# Mutating a nanobody against NSFL1 cofactor p47

The surface this nanobody covers on NSFL1 cofactor p47, here from a percomorph fish, is mostly helical, with neighbouring loops and a little strand. It mixes nonpolar side chains with polar and charged ones.

Target sequence: MNSLRKRVTPEEFSSCSSFFLFLLLSSSSSSSSSATPELTSAASSAQQDQLDNESQASSLVTLDSSQPVTNIQIRLADGGRLVQRFNYTHRVSDVRQFVVAARPTMAAREFVLMTTFPNKELTDESQTLEQAKLLNAVIVQRLN

Starting nanobody sequence: EVQLVESGGGLVQAGGSLRLSCVASGIIFSDNVLAWYRQPPGNERDWVATILREFTYYADSVKGRFTVSRDNAKNTLYLQMNSLEPEDTATYYCWDYQKRIWGQGTLVTVSS

This is the structural model for those sequences.
Amino acid sequence: MNSLRKRVTPEEFSSCSSFFLFLLLSSSSSSSSSATPELTSAASSAQQDQLDNESQASSLVTLDSSQPVTNIQIRLADGGRLVQRFNYTHRVSDVRQFVVAARPTMAAREFVLMTTFPNKELTDESQTLEQAKLLNAVIVQRLN
Amino acid sequence: EVQLVESGGGLVQAGGSLRLSCVASGIIFSDNVLAWYRQPPGNERDWVATILREFTYYADSVKGRFTVSRDNAKNTLYLQMNSLEPEDTATYYCWDYQKRIWGQGTLVTVSS
Repeated sequence: MNSLRKRVTPEEFSSCSSFFLFLLLSSSSSSSSSATPELTSAASSAQQDQLDNESQASSLVTLDSSQPVTNIQIRLADGGRLVQRFNYTHRVSDVRQFVVAARPTMAAREFVLMTTFPNKELTDESQTLEQAKLLNAVIVQRLN
Repeated sequence: EVQLVESGGGLVQAGGSLRLSCVASGIIFSDNVLAWYRQPPGNERDWVATILREFTYYADSVKGRFTVSRDNAKNTLYLQMNSLEPEDTATYYCWDYQKRIWGQGTLVTVSS
């Protein structure tokens, strides 16, 4: 019915959205012996690995819903955009852990976390999100 | 004060195995995101593996052959390398994502 939901945006990723990509790609793996099967298999596997990594990254953030919660938008170096909830008392280092878990292959290089407006590197990762003035902020991953 | 020290490198024949260790001083690994990188001769550092709590992630080139693990009681990160090939020859580095510090590296040479 709602095949439009297969284009899930990052803002709705933490809601009840389901990954219909499993259903769409499951039938294509059965006949890969006759053409370019490696490319088709690799693309399907890479998409599933990324979704698994993002789900796992979200589960690593221990959220206390009885305490203040903020949404952080993260612009990844690969052009991806994720929105993740944190408590005000979570630290910038918790954002870094989330980014690494969501994109472990991008950890092939050192990276920094930055704000926009102003552009500023977040060098003190021991600060809480509230202390760093990052409530409802956009944080950018930049590869060095 | 804070240091990461890799060890366990050496010369090994193709098909062989090595276990690398990275010992931290001045920090505790238990909550840190830790990784192994390698720098083949004349090339840039490439990501090998990452460990975050109980979760592990691997580069495609080493998946199934390498295993990253940690021993929190010993404050040590490990890389078990099996079925080594000459293309695995590199200096291997330990990386702490949160502290943004590198180890000094340990050389692995795989002969054919």

Residues are numbered sequentially along each chain, without any antibody numbering scheme. The helical part of the target surface includes Q56, L60 and much of the stretch from S93 to A108, while the loops supply acidic residues such as E110, E121 and E125.

All structures and effects on binding described here are computed, and none is measured. Each mutant is built from, and compared with, the best design up to that point, called the baseline.

## Y57G

Basically, Y57G pushes predicted binding downward. Glycine removes the whole side chain from this position in the binder's CDR2 and loosens the backbone. Neither the starting design nor the mutant settles into a reliable placement on the target, so no particular contact can be blamed.

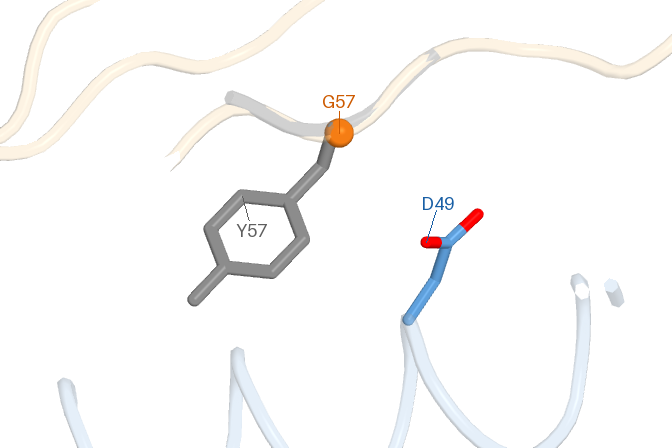
Y57G near target D49, with the old binder laid onto the new pose; in the close-ups, the old side chain is gray, the new one orange and target residues blue. In every panel, a dashed line is a polar contact in that particular model; the text follows the consensus of the predictions, so the two can differ.

## Y57I

The predicted effect of Y57I on binding, judged against the baseline, is a reduction. Isoleucine is hydrophobic, but it replaces a flat ring with a shorter, branched shape. The binder's position remains uncertain, leaving no dependable contacts to compare.

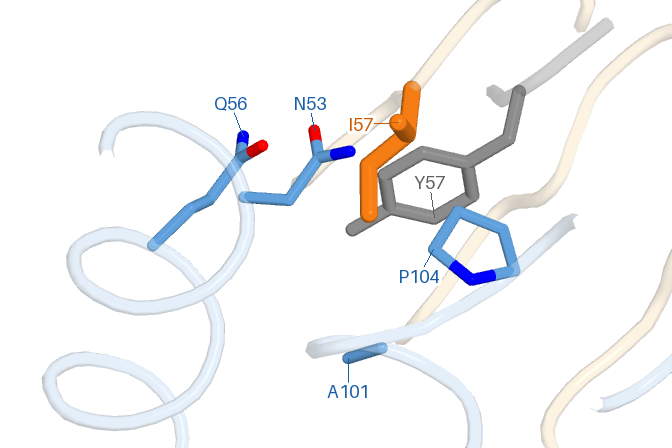
Y57I with target N53, Q56, A101 and P104.

## Y57Q

In the modelled complex, Y57Q is an affinity-reducing change. Glutamine offers a flexible, polar side chain in place of the ring, but the model still cannot place the binder with confidence.

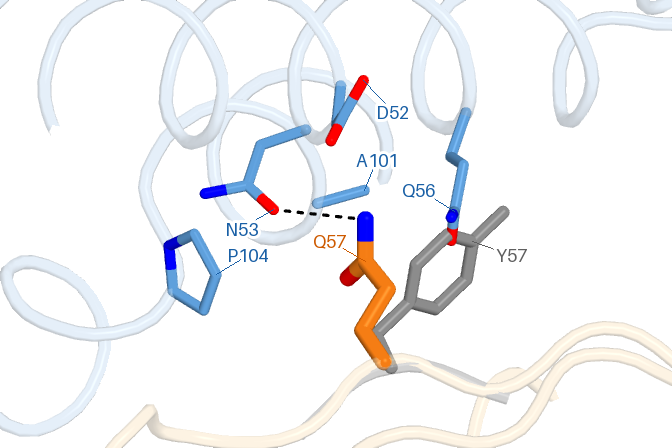
Y57Q with target D52, N53, Q56, A101 and P104, the old binder laid onto the new pose.

## Y57V

With Y57V, the binder is expected to bind less strongly. Valine is small and branched, and once more there is no trustworthy pose to explain the result. The starting design remains the baseline.

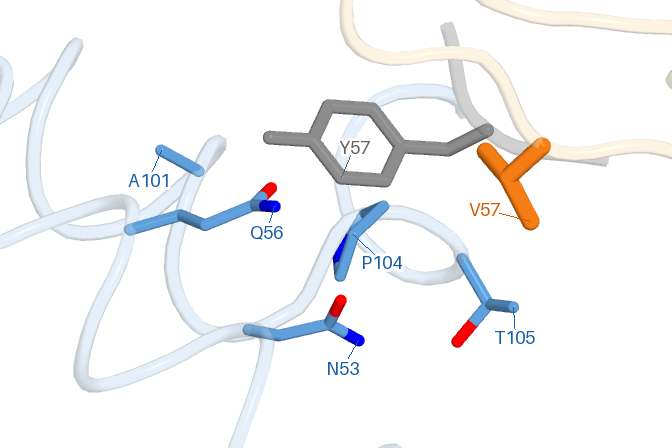
Y57V with target N53, Q56, A101, P104 and T105.

## F55L

Basically, F55L pushes predicted binding sharply upward. With phenylalanine at this CDR2 position the binder has no well-defined placement. With leucine it gains one, and L55 rests against the target's helical Q56 and L60.

Leucine is smaller than phenylalanine and lacks its rigid ring, so it plausibly fits better against another leucine and the carbon stem of a glutamine. This is an inference, since no reliable earlier pose shows what the ring was doing. F55L is carried forward.

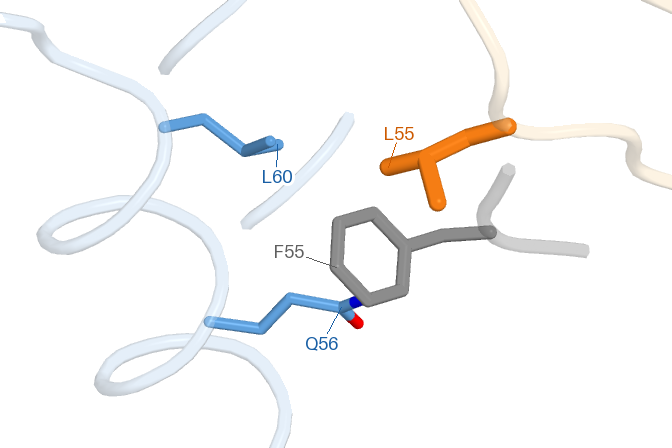
F55L with target Q56 and L60.

## Y97R

Judged against the new baseline, the computed effect of Y97R is a reduction in binding. In the binder's CDR3, Y97 hydrogen-bonds to the backbone of target A107 and lies against target E110. Arginine keeps these contacts and adds a hydrogen bond to the backbone of target R109.

Elsewhere, however, the binder's framework residue W47 loses its own hydrogen bond to the A107 backbone, and that may outweigh the gain. A mutation has to be judged by its neighbours' contacts as well as its own.

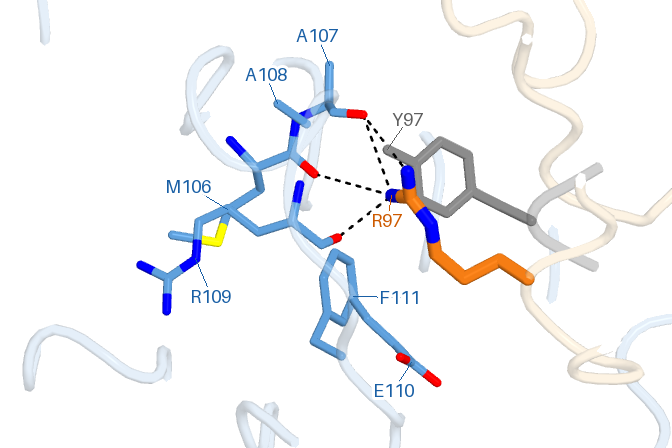
Y97R with target M106, A107, A108, R109, E110 and F111.

## Y57H

For the binder in complex with the target, Y57H is predicted to be a strongly affinity-reducing change. In the baseline, binder Y57 sits against target P104 and A107, a small nonpolar patch of the kind that suits a broad aromatic face. Histidine has a smaller, more polar ring, and with it the binder no longer has a reliable pose. It probably covers the patch less well.

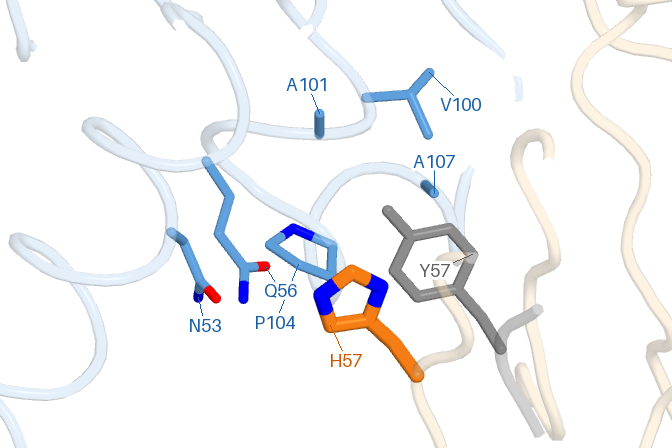
Y57H with target N53, Q56, V100, A101, P104 and A107.

## E54R

If the binder carries E54R, it is expected to bind about as strongly as before. This CDR2 mutation reverses a charge, but neither glutamate nor arginine keeps a lasting contact with the target. The pose moves, and the adjacent binder residue R53 stops packing against target Q97, at no clear net cost. The baseline keeps E54.

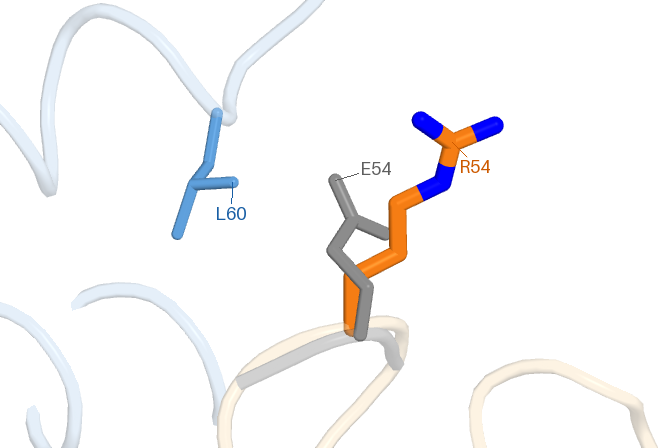
E54R with target L60.

## Y57N

Basically, Y57N pushes predicted binding steeply downward. Asparagine is short and polar, a poor substitute for the ring that binder Y57 lays over target P104 and A107. As with histidine, the binder's placement becomes uncertain, which suggests that this packing helps hold the whole complex in register.

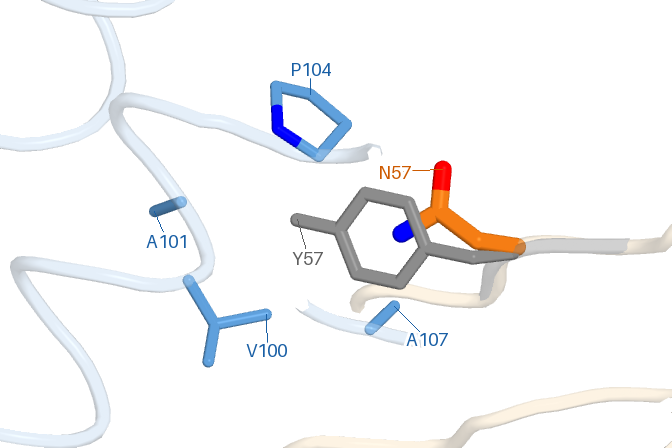
Y57N laid onto the earlier design's pose, with target V100, A101, P104 and A107.

## R100Q

The modelled effect of R100Q, relative to the baseline, is a reduction in binding. R100 in the binder's CDR3 forms a salt bridge with target E121. Neutral glutamine cannot form that pair and only grazes target F111, V112 and N144.

Binder Y97 also loses its packing against target E110, while binder R53 gains a hydrogen bond to the backbone of target L60. That gain does not appear to repay the losses, of which the salt bridge is the most direct.

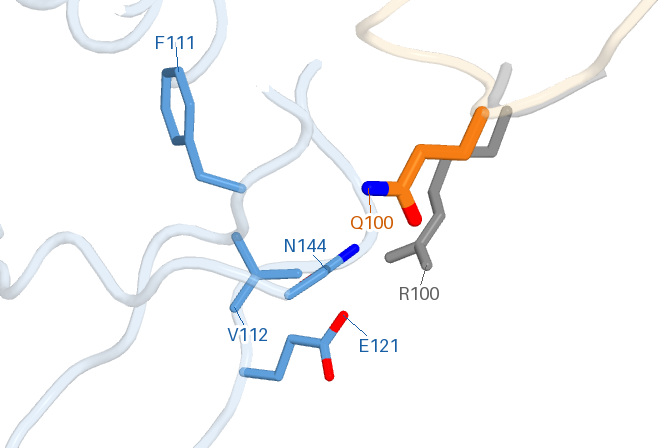
R100Q with target F111, V112, E121 and N144.

## D31N

In the modelled complex, D31N is a strongly affinity-enhancing change. D31, in the binder's CDR1, hydrogen-bonds through its backbone to target Q97. Asparagine keeps that bond and adds a hydrogen bond to target D94. The likely reason is that aspartate puts a negative charge near another acid, whereas asparagine has nearly the same shape, no charge and an amide that can donate to it.

The pose also adjusts. Binder V33 now packs against target Q97, and binder R53 hydrogen-bonds to the backbone of target L60. Binder R100 comes close to the like-charged target R96, a possible cost that does not cancel the gain. D31N joins F55L in the baseline.

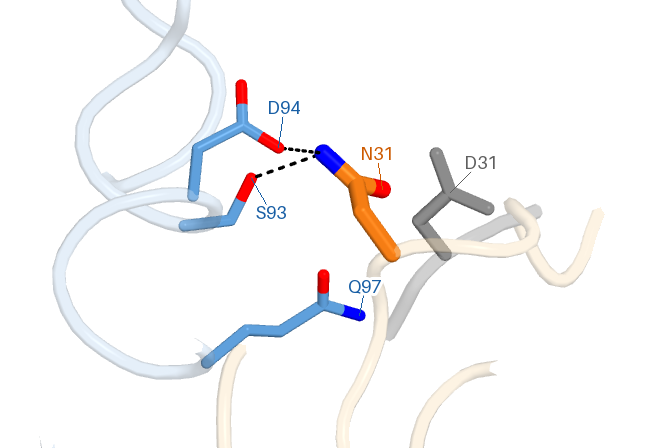
D31N with target S93, D94 and Q97, the old binder laid onto the new pose.

## E54R on the D31N/F55L baseline

Given E54R, this binder is expected to bind much less strongly. Binder E54 only brushes target M1, and arginine finds no stable partner, so little changes at the position itself. The pose shifts, though, and both neighbours suffer: binder R53 loses its hydrogen bond to the backbone of target L60, and binder L55 loses contact with target Q56.

The same mutation was neutral on the earlier baseline. Both times it disturbs adjacent contacts, and perhaps it costs more here because the improved loop has more to lose.

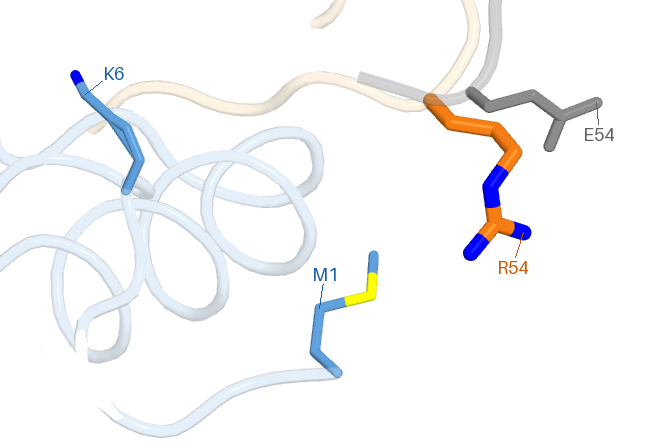
E54R with target M1 and K6.

## Y57F

Basically, Y57F pushes predicted binding far downward. Phenylalanine lacks only the hydroxyl of binder Y57, and it still lies against target P104 and A107, although the pose shifts. No hydrogen bond to the target is identified for that hydroxyl, so the contacts do not explain the loss. Keeping the ring is evidently not enough in the model.

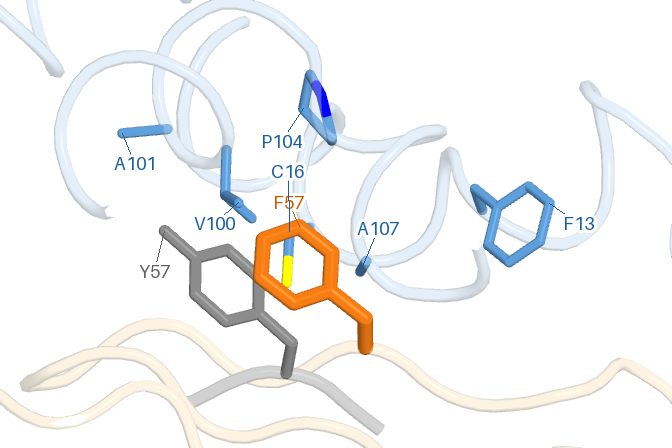
Y57F with target F13, C16, V100, A101, P104 and A107.

## T50S

The predicted effect of T50S, judged against the baseline, is a large reduction in binding. T50 in the binder's CDR2 hydrogen-bonds to the backbone of target A107 and packs against that residue, and serine does the same.

Yet the pose moves, and binder V33 loses its packing against target R96. Threonine's extra methyl group may brace the surrounding side chains or hold the hydroxyl in position, so that removing it is felt elsewhere.

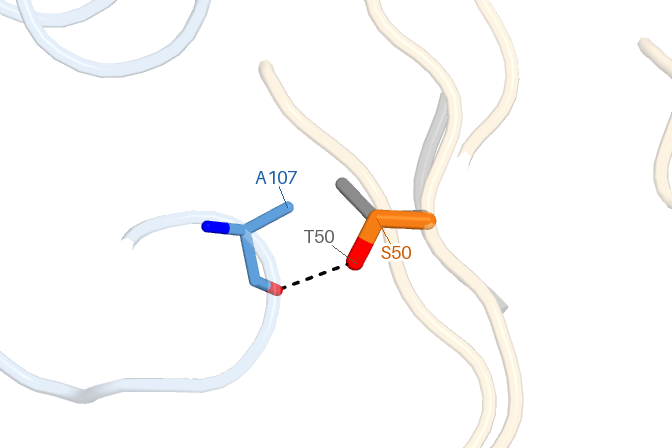
T50S with target A107.

## L52V

For the modelled complex, L52V is an affinity-enhancing change. Leucine at this binder CDR2 position packs against target Q97 and V100, and valine keeps the same partners in a shifted pose. The shorter side chain may let the loop sit more comfortably against the helix, though the contacts alone do not show why it helps. L52V is carried forward.

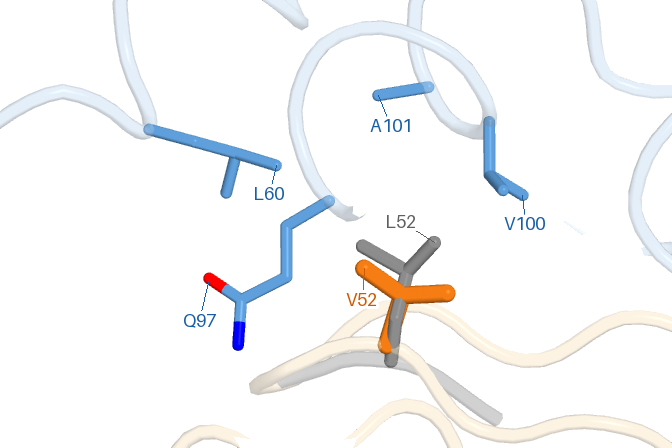
L52V with target L60, Q97, V100 and A101.

## Y57F on the D31N/L52V/F55L baseline

With Y57F, this binder is expected to bind less strongly, though the drop is smaller than on the previous baseline. Again the ring stays against target P104 and A107, and again the pose moves. The preference for tyrosine therefore holds in both backgrounds, without a specific contact to account for it.

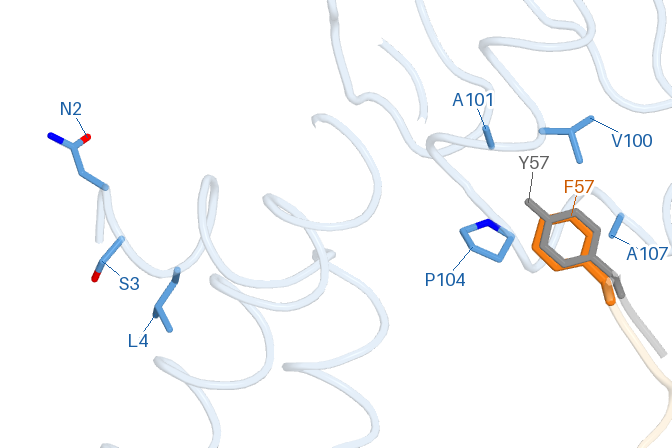
Y57F with target N2, S3, L4, V100, A101, P104 and A107.

## The best design

The best design is D31N/L52V/F55L. It is predicted to bind far better than the starting nanobody, and its interface is modelled with confidence.

Final sequence: EVQLVESGGGLVQAGGSLRLSCVASGIIFSNNVLAWYRQPPGNERDWVATIVRELTYYADSVKGRFTVSRDNAKNTLYLQMNSLEPEDTATYYCWDYQKRIWGQGTLVTVSS

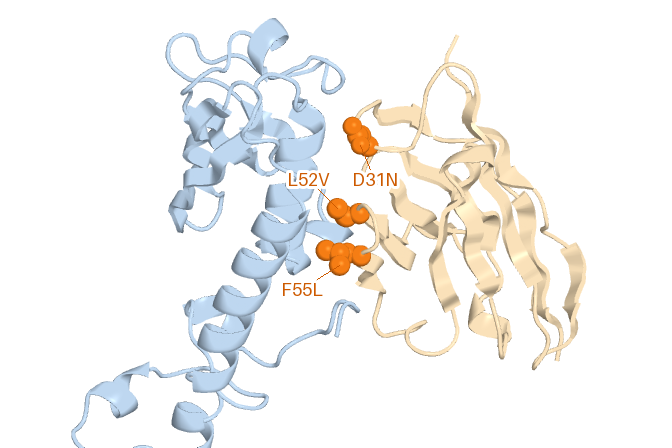
The whole final complex, with the target pale blue, the binder pale orange and the side chains that differ from the start shown as orange spheres.

## What this target wants from a binder

Along the helices, the predictions favor compact aliphatic side chains: binder L55 against target Q56 and L60, and binder V52 against target Q97 and V100. Binder V33 packs against target R96 and Q97, while binder R53 lies against target L60 and Q97 and hydrogen-bonds to the L60 backbone. At binder position 31, a neutral amide is preferred to an acid. Its backbone bond to target Q97 persists in the final model, although the bond to target D94 is no longer evident.

Target A107 is a focal point, with binder W47, T50 and Y97 all hydrogen-bonding to its backbone. The predictions favor threonine over serine at binder position 50 and tyrosine over arginine at 97. Beside them, binder position 57 covers target P104 and A107, and tyrosine outperforms every replacement tried. Toward the acidic loops, binder Q98 packs against target S93, R96 and E125, and binder position 100 is best left as an arginine that can pair with target E121.

The predictions argue against extra bulk at binder positions 52 and 55, a negative charge at 31, loss of the positive charge at 100, and arginine at 54. They also caution against assuming that a small edit is harmless: removing just the methyl of binder T50 or the hydroxyl of binder Y57 preserves the local contacts and still weakens predicted binding.